# Designing a minibinder for a But2 domain protein

Our target was the Ubiquitin 3 binding protein But2 C-terminal domain-containing protein from Sordariales.

Target sequence: MKLTTIAPLALARTVLATPFDPPKVKPMVPTVTTFNVSNFQAYSVIEDPKWSLIHFSVSVSTLFAPTFCTSFAITPDSHFIGDFPLKNCTEPRVSFTLTRTEDKGAALEVFHALAPPGPGLSRGTFKIPADWFEEKDGKSEDFVGPQSFFIEDLELLQPIWG

Starting binder: MTEEEREKLAKELAKLFKERGGINSHMQIDFTDDDDKEVKAIALFAPEDPNDENKLVLVLFIQDKDKNPIDEITLYMTKEQFEKYTKN

Co-folded model of the target and the binder:
């Protein structure tokens, strides 16, 4: 029986307090066309095998509390943050992907499944520029961009009417 | 898991996070299941709403021997519970 307690120090995240302003100064503007991402973090770790982790909170409407989104991926041949396939957040009607792009940036997509009889699915895509990632010593990569941002210009994917 | 088992696990993880990095951190955890089988996990501790730290989330990514995630456990606590669990 072992509830061992000593995680390797390499897994402990020691981060300066983020310099971004959470939306405390201005409440998240209630619009039907934006998702509000906050506390966004992503990084890779040099373990054997290598792995990466993403986590953030997102508000898909001012009528709902933010939900927590997170995923873990093994990247055995890469020190870069990998792709994260579609996964539900703690609110299962919200889900996300992150896909690295050829320019070494990424596309973050967030989906909100709307309750019937309304529209089926709302999708937001945020283009993360490459310079918001920082490679360290050829061994790891961190997200170093703003930890809060809005996803705008949401796409509404309606059900097929038949 | 029962609610009692979830609360016990949340309490023990809270103590570990208090010692390591607190909120917005992660760690690797080793523990043994009921079959005396060693189980590894990555634990993550973060607020669900960064503007309301009374909703904290602990996520465990349960791993196989090759560190592939095979299961995931999500636990909740309030900031008051975190402080209570981590008081000596």
């Amino acid at each position: 029986m072992k509830l061992t307690t000593i995680a390797p120090l390499a897994l402990a995240r020691t981060v300066l307090a983020t310099p971004f302003d959470p939306p405390k100064v201005k409440p998240m503007v209630p619009t039907v066309t934006t998702f509000n991402v906050s506390n966004f973090q992503a990084y890779s770790v040099i373990e054997d095998p290598k792995w990466s982790l993403i986590h953030f909170s997102v508000s898909v409407s001012t009528l709902f509390a933010p939900t927590f989104c997170t995923s873990f991926a093994i990247t055995p041949d890469s020190h870069f943050i990998g792709d994260f396939p579609l996964k539900n957040c703690t609110e299962p009607r919200v889900s996300f992907t992150l896909t690295r792009t050829e320019d070494k940036g990424a596309a973050l997509e967030v989906f909100h499944a709307l309750a019937p009889p309304g529209p089926g699915l709302s999708r937001g895509t945020f283009k993360i520029p490459a310079d918001w990632f920082e490679e360290k010593d050829g061994k790891s990569e961190d997200f170093v961009g703003p930890q809060s941002f809005f996803i705008e210009d949401l796409e509404l994917l309606q059900p097929i009417w038949g | 898991m029962t609610e009692e088992e979830r609360e016990k696990l949340a309490k023990e993880l809270a103590k570990l996070f208090k010692e390591r990095g607190g909120i917005n951190s992660h760690m690797q955890i080793d523990f043994t299941d009921d079959d005396d089988k060693e189980v590894k996990a990555i634990a993550l501790f973060a607020p669900e709403d960064p503007n309301d730290e009374n909703k904290l989330v602990l996520v465990l990514f349960i791993q196989d021997k090759d560190k592939n995630p095979i299961d995931e456990i999500t636990l909740y606590m309030t900031k008051e519970q975190f402080e209570k669990y981590t008081k000596n």

Every structure and binding effect here was predicted by computation rather than measured.

## H26→T and P69→E

The variant with H26→T and P69→E, set against the starting design, was predicted to bind far more strongly. Where there had been no reliable pose, T26 on the binder's first strand now hydrogen-bonded to target Y43 and rested against L53. Binder E69, on strand four, made no lasting contact. We couldn't divide the credit, and both mutations went into the new parent.

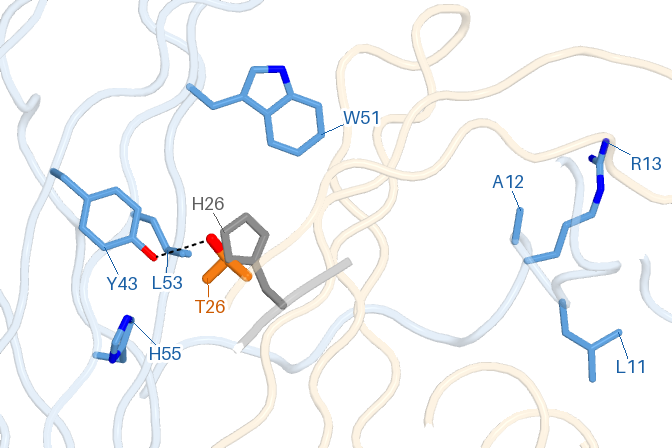
H26→T near target Y43 and L53, with the old side chain gray, the new one orange and target residues blue. Dashes in these pictures mark polar contacts in a single prediction; some don't hold up in repeat predictions, and the text doesn't count them.

## Q63→Y

The Q63→Y variant was built from that parent and was the stronger predicted binder. On strand three, glutamine had lain against target W51 and I74; tyrosine, in a shifted pose, met P49 and I74. An aromatic ring plausibly suited those nonpolar surfaces better. This became the parent.

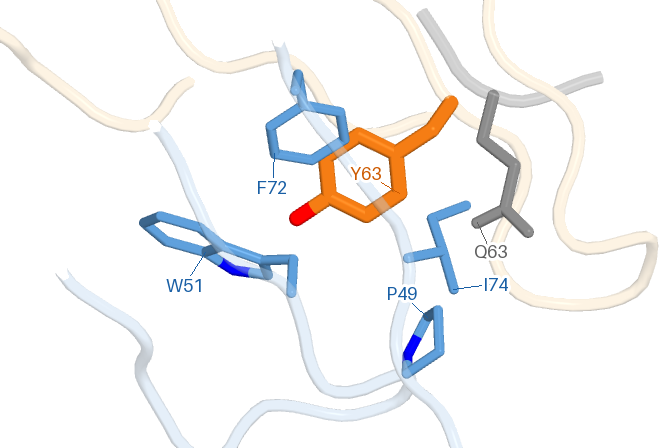
Q63→Y beside target P49, W51 and I74.

## F61→L

Predicted affinity for the F61→L variant fell sharply. From strand three, phenylalanine had spanned target L53, T70, S71 and F72, while leucine reached only F72. That patch seemed to need the broad ring, so we kept F61.

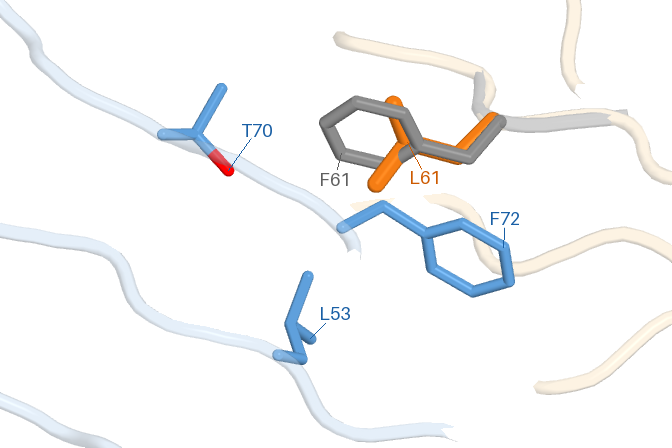
F61→L with target L53, T70 and F72.

## L44→D and Y63→F

The L44→D, Y63→F variant, compared with the parent, was a weaker binder in the model and was dropped. On strand two, L44 had covered target L53, H55, F68 and T70. Aspartate hydrogen-bonded to H55 and T70 but lost F68, while binder F63 kept tyrosine's partners and added target F72. Putting a charge in a partly nonpolar patch may have been costly, though two mutations and a shifted pose left the cause open.

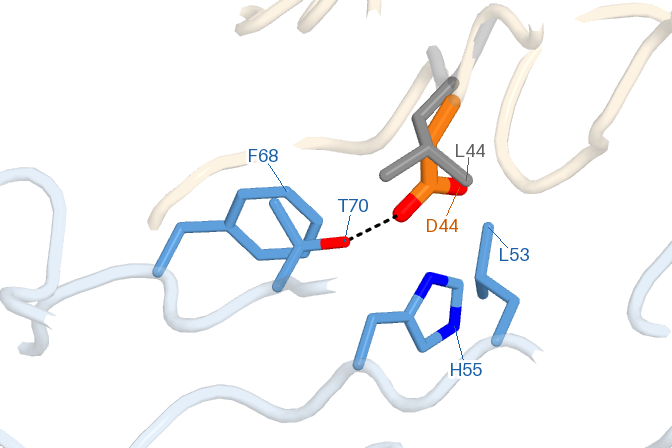
L44→D among target L53, H55, F68 and T70.

## K55→R

We built the K55→R variant from the same parent, and its predicted binding was about the same. The pose moved, but neither side chain in this binder loop held a steady contact with the target. The parent stood.

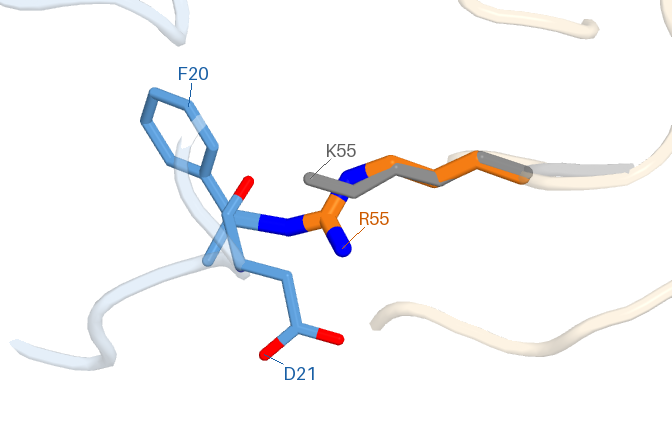
K55→R with target F20 and D21.

## L44→Q and Y63→D

Computed affinity for the L44→Q, Y63→D variant dropped steeply. Binder Q44 kept target L53 and hydrogen-bonded to T70 but lost H55 and F68, and binder D63 only grazed target P49. The pose shifted, and new contacts near the target's N-terminus apparently couldn't replace the lost nonpolar packing. We kept neither mutation.

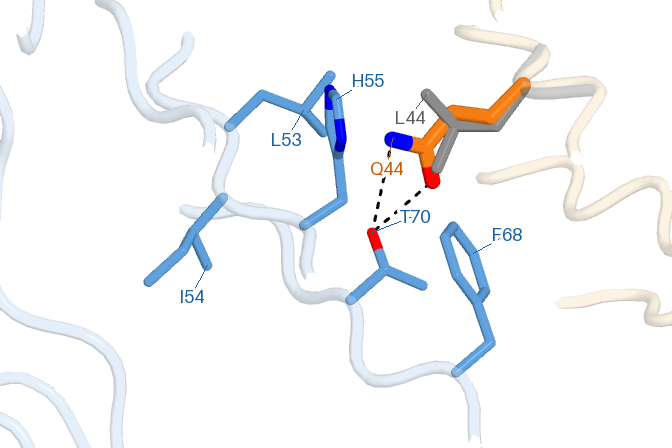
L44→Q near target L53, H55, F68 and T70.

## F61→Q and I70→F

Set against the parent, the F61→Q, I70→F variant was predicted to bind much more weakly and was discarded. Binder Q61 retained only target F72. On strand four, binder F70 added target W51 and A73 to isoleucine's partners, F72 and I74. Given the F61→L result, losing the ring at 61 was the likelier cause.

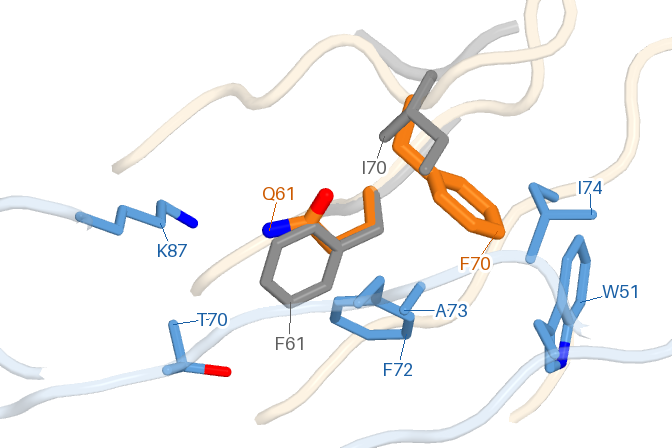
F61→Q and I70→F around target W51, T70, F72 and I74.

## A46→L

The A46→L variant came from the same parent and was the weaker predicted binder. Alanine on strand two had touched target F68, and leucine reached V15 and H55 as well. Those added contacts didn't explain the decline, though crowding was possible. Alanine stayed.

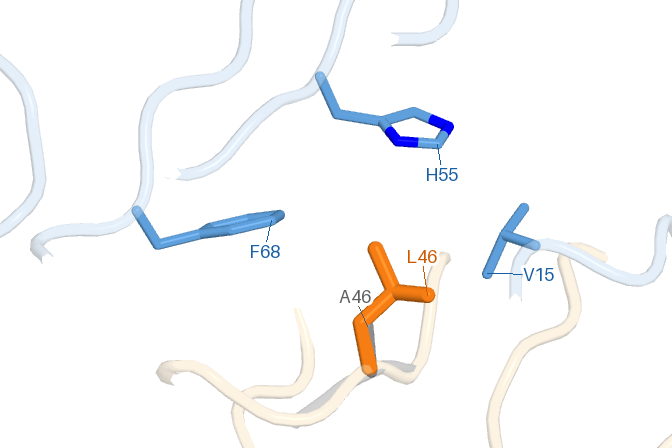
A46→L beside target V15, H55 and F68.

## N68→A

Predicted affinity for the N68→A variant stayed about level. The pose shifted, but this position on the binder's fourth strand had no steady target partner either way, so there was probably little to lose. We left the parent unchanged.

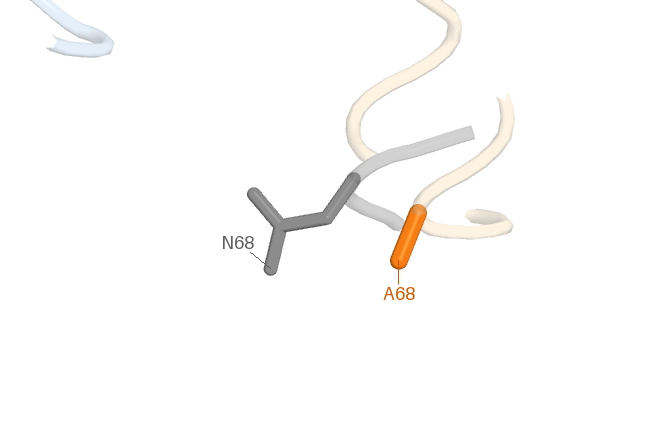
N68→A, with no target residue close enough to draw.

## L44→A and P47→N

The L44→A, P47→N variant, relative to the parent, was a far weaker binder by prediction, with no reliable pose. Both mutations lay on strand two. Alanine removed most of leucine's packing surface, while proline had only brushed target S57 and F68 but may have shaped the backbone. Either could have mattered, and neither was kept.

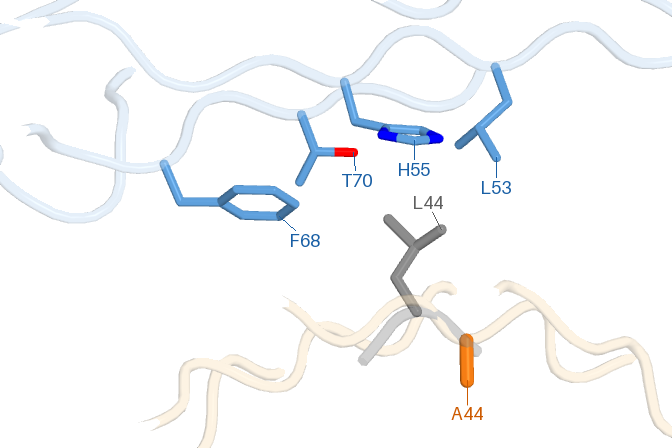
L44→A with target L53, H55, F68 and T70.

## V59→E

We made the V59→E variant from the parent, and its modelled binding was much weaker. Valine on strand three had sat against target F68 and T70; glutamate, in an altered pose, scarcely reached T70 and K87. A charge presumably fitted poorly where a compact nonpolar group had been, so valine remained.

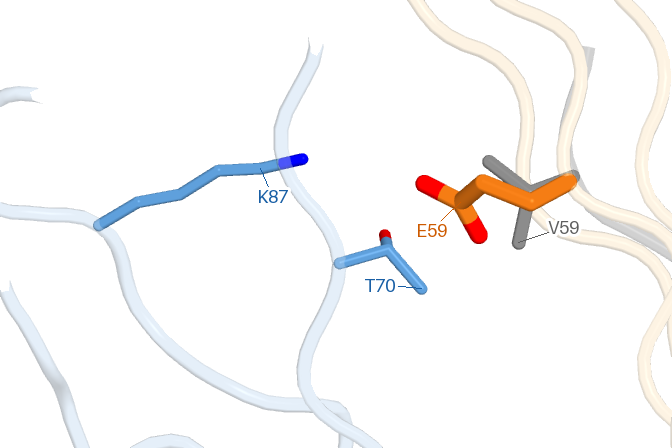
V59→E near target T70 and K87.

## K55→R and Y76→K

Predicted affinity for the K55→R, Y76→K variant went up. The pose shifted, binder R55 hydrogen-bonded to the backbone of target P66, and binder V57 settled against target F68. On strand four, K76 only skimmed target T90, as tyrosine had. Remember that K55→R alone had made little difference, so the gain apparently needed Y76→K, by itself or in combination. Both entered the new parent.

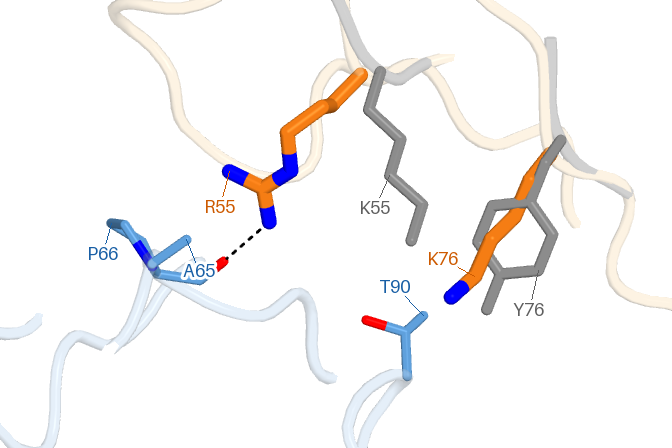
K55→R and Y76→K with target A65, P66 and T90.

## T26→V and E72→L

Against this new parent, the T26→V, E72→L variant was expected to bind far more weakly. Binder V26 touched target L53 but lacked the hydroxyl that had bonded to Y43. On strand four, leucine ended E72's salt bridge with target K87. Two polar links went at once, so we couldn't single out either, and the parent stood.

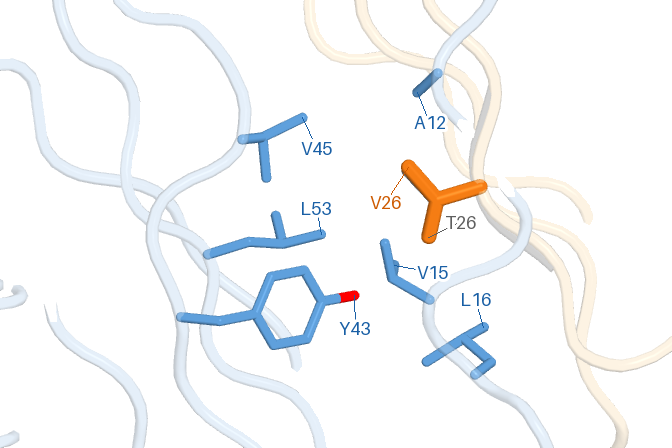
T26→V near target Y43 and L53.

## E48→R and V57→W

The E48→R, V57→W variant was built from that parent and was much the weaker predicted binder, lacking a dependable pose. In a binder loop, E48 had hydrogen-bonded to target T90, made a backbone hydrogen bond with S57 and lain against F68. Binder V57, on strand three, had also met target F68. Reversed charge, added bulk or both could have disrupted this corner, and we discarded the pair.

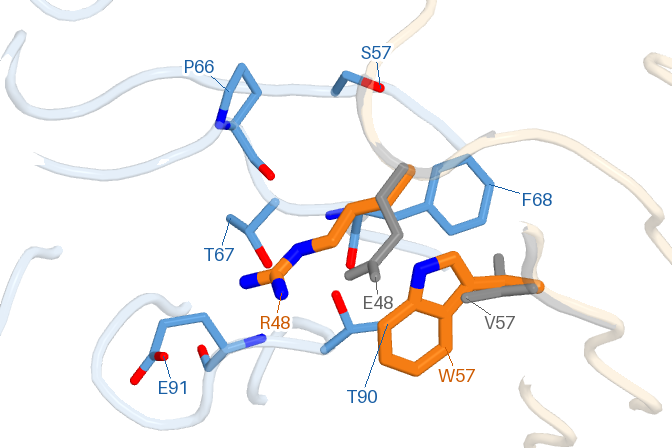
E48→R and V57→W around target S57, F68 and T90.

## V57→Y

Computed affinity for the V57→Y variant fell a long way. Tyrosine kept target F68 and added T90, but the pose moved and binder R55 lost its bond to target P66. Like the tryptophan variant, this suggested little room for a large ring. We kept valine.

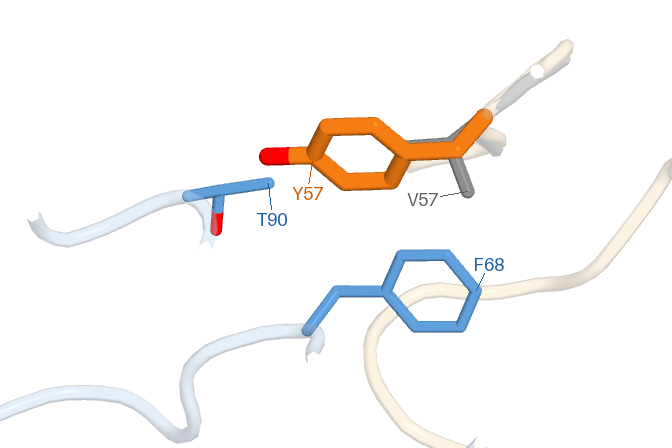
V57→Y beside target F68 and T90.

## E72→L

The E72→L variant, set against the parent, was predicted to bind far more weakly, and no reliable pose emerged. Leucine couldn't pair with target K87, and here that mutation alone was enough for a large loss. The salt bridge looked like an anchor, so glutamate stayed.

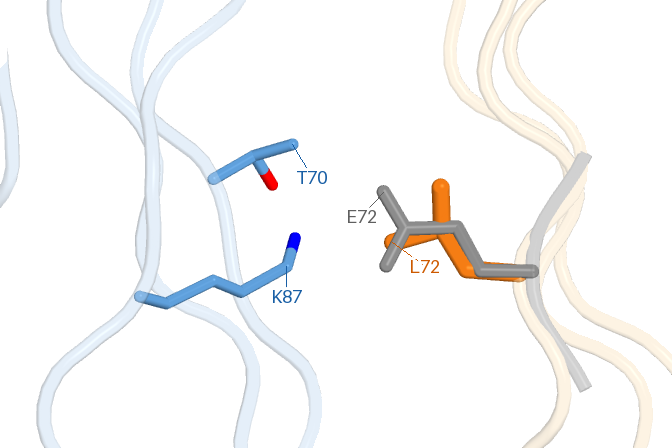
E72→L near target T70 and K87.

## F61→S and E72→H

The F61→S, E72→H variant was made from the same parent and was by far the weaker predicted binder, again without a trustworthy pose. Serine removed the ring that had covered target L53, T70, S71 and F72, and histidine removed the negative charge facing K87. Both positions had already been sensitive to single mutations, and we kept neither change.

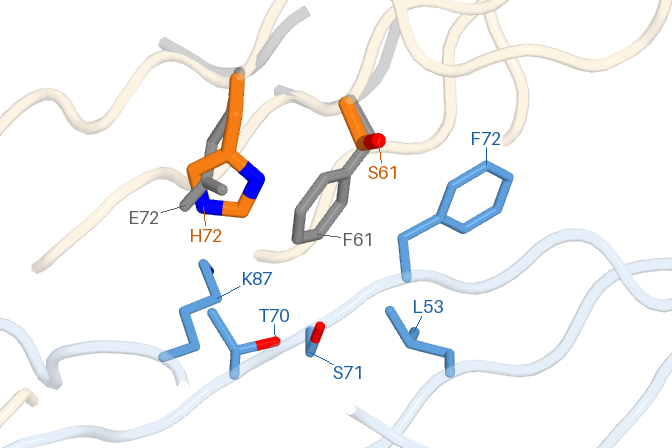
F61→S and E72→H with target L53, T70, F72 and K87.

## The resulting design

Our best design carried H26→T, K55→R, Q63→Y, P69→E and Y76→K. It had a confidently modelled interface and far stronger predicted binding than the start.

Final binder: MTEEEREKLAKELAKLFKERGGINSTMQIDFTDDDDKEVKAIALFAPEDPNDENRLVLVLFIYDKDKNEIDEITLKMTKEQFEKYTKN

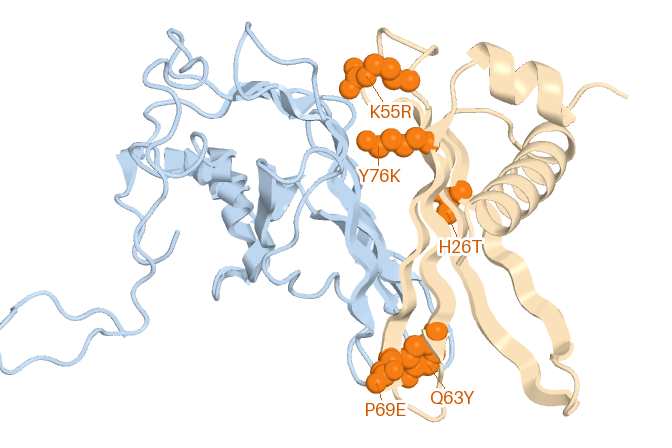
The whole complex, with the target pale blue, the binder pale orange and side chains that differ from the start as orange spheres.

So what did this target want? The predictions favored a largely nonpolar binder face laid across its strands. Binder F61 supplied a broad ring over target L53, T70, S71 and F72, and binder Y63 another against target P49 and I74. Compact side chains at binder A46, V57 and V59 suited target F68 and T70. Binder L44, I42 and I70 completed the packing, although none was varied alone.

Around that face, the predictions favored polar partners, most clearly the negative charge of binder E72 opposite target K87. Less firmly established were binder T26 with target Y43, binder E48 with target S57 and T90, and binder R55 with target P66. Binder K40 also formed a salt bridge with target E47, but went untested.

The models argued against losing the ring at binder position 61, removing the charge at 72, adding one at 59, enlarging 46 or 57 and, more tentatively, making 44 small or polar. Touching more of the target did not by itself improve predicted binding.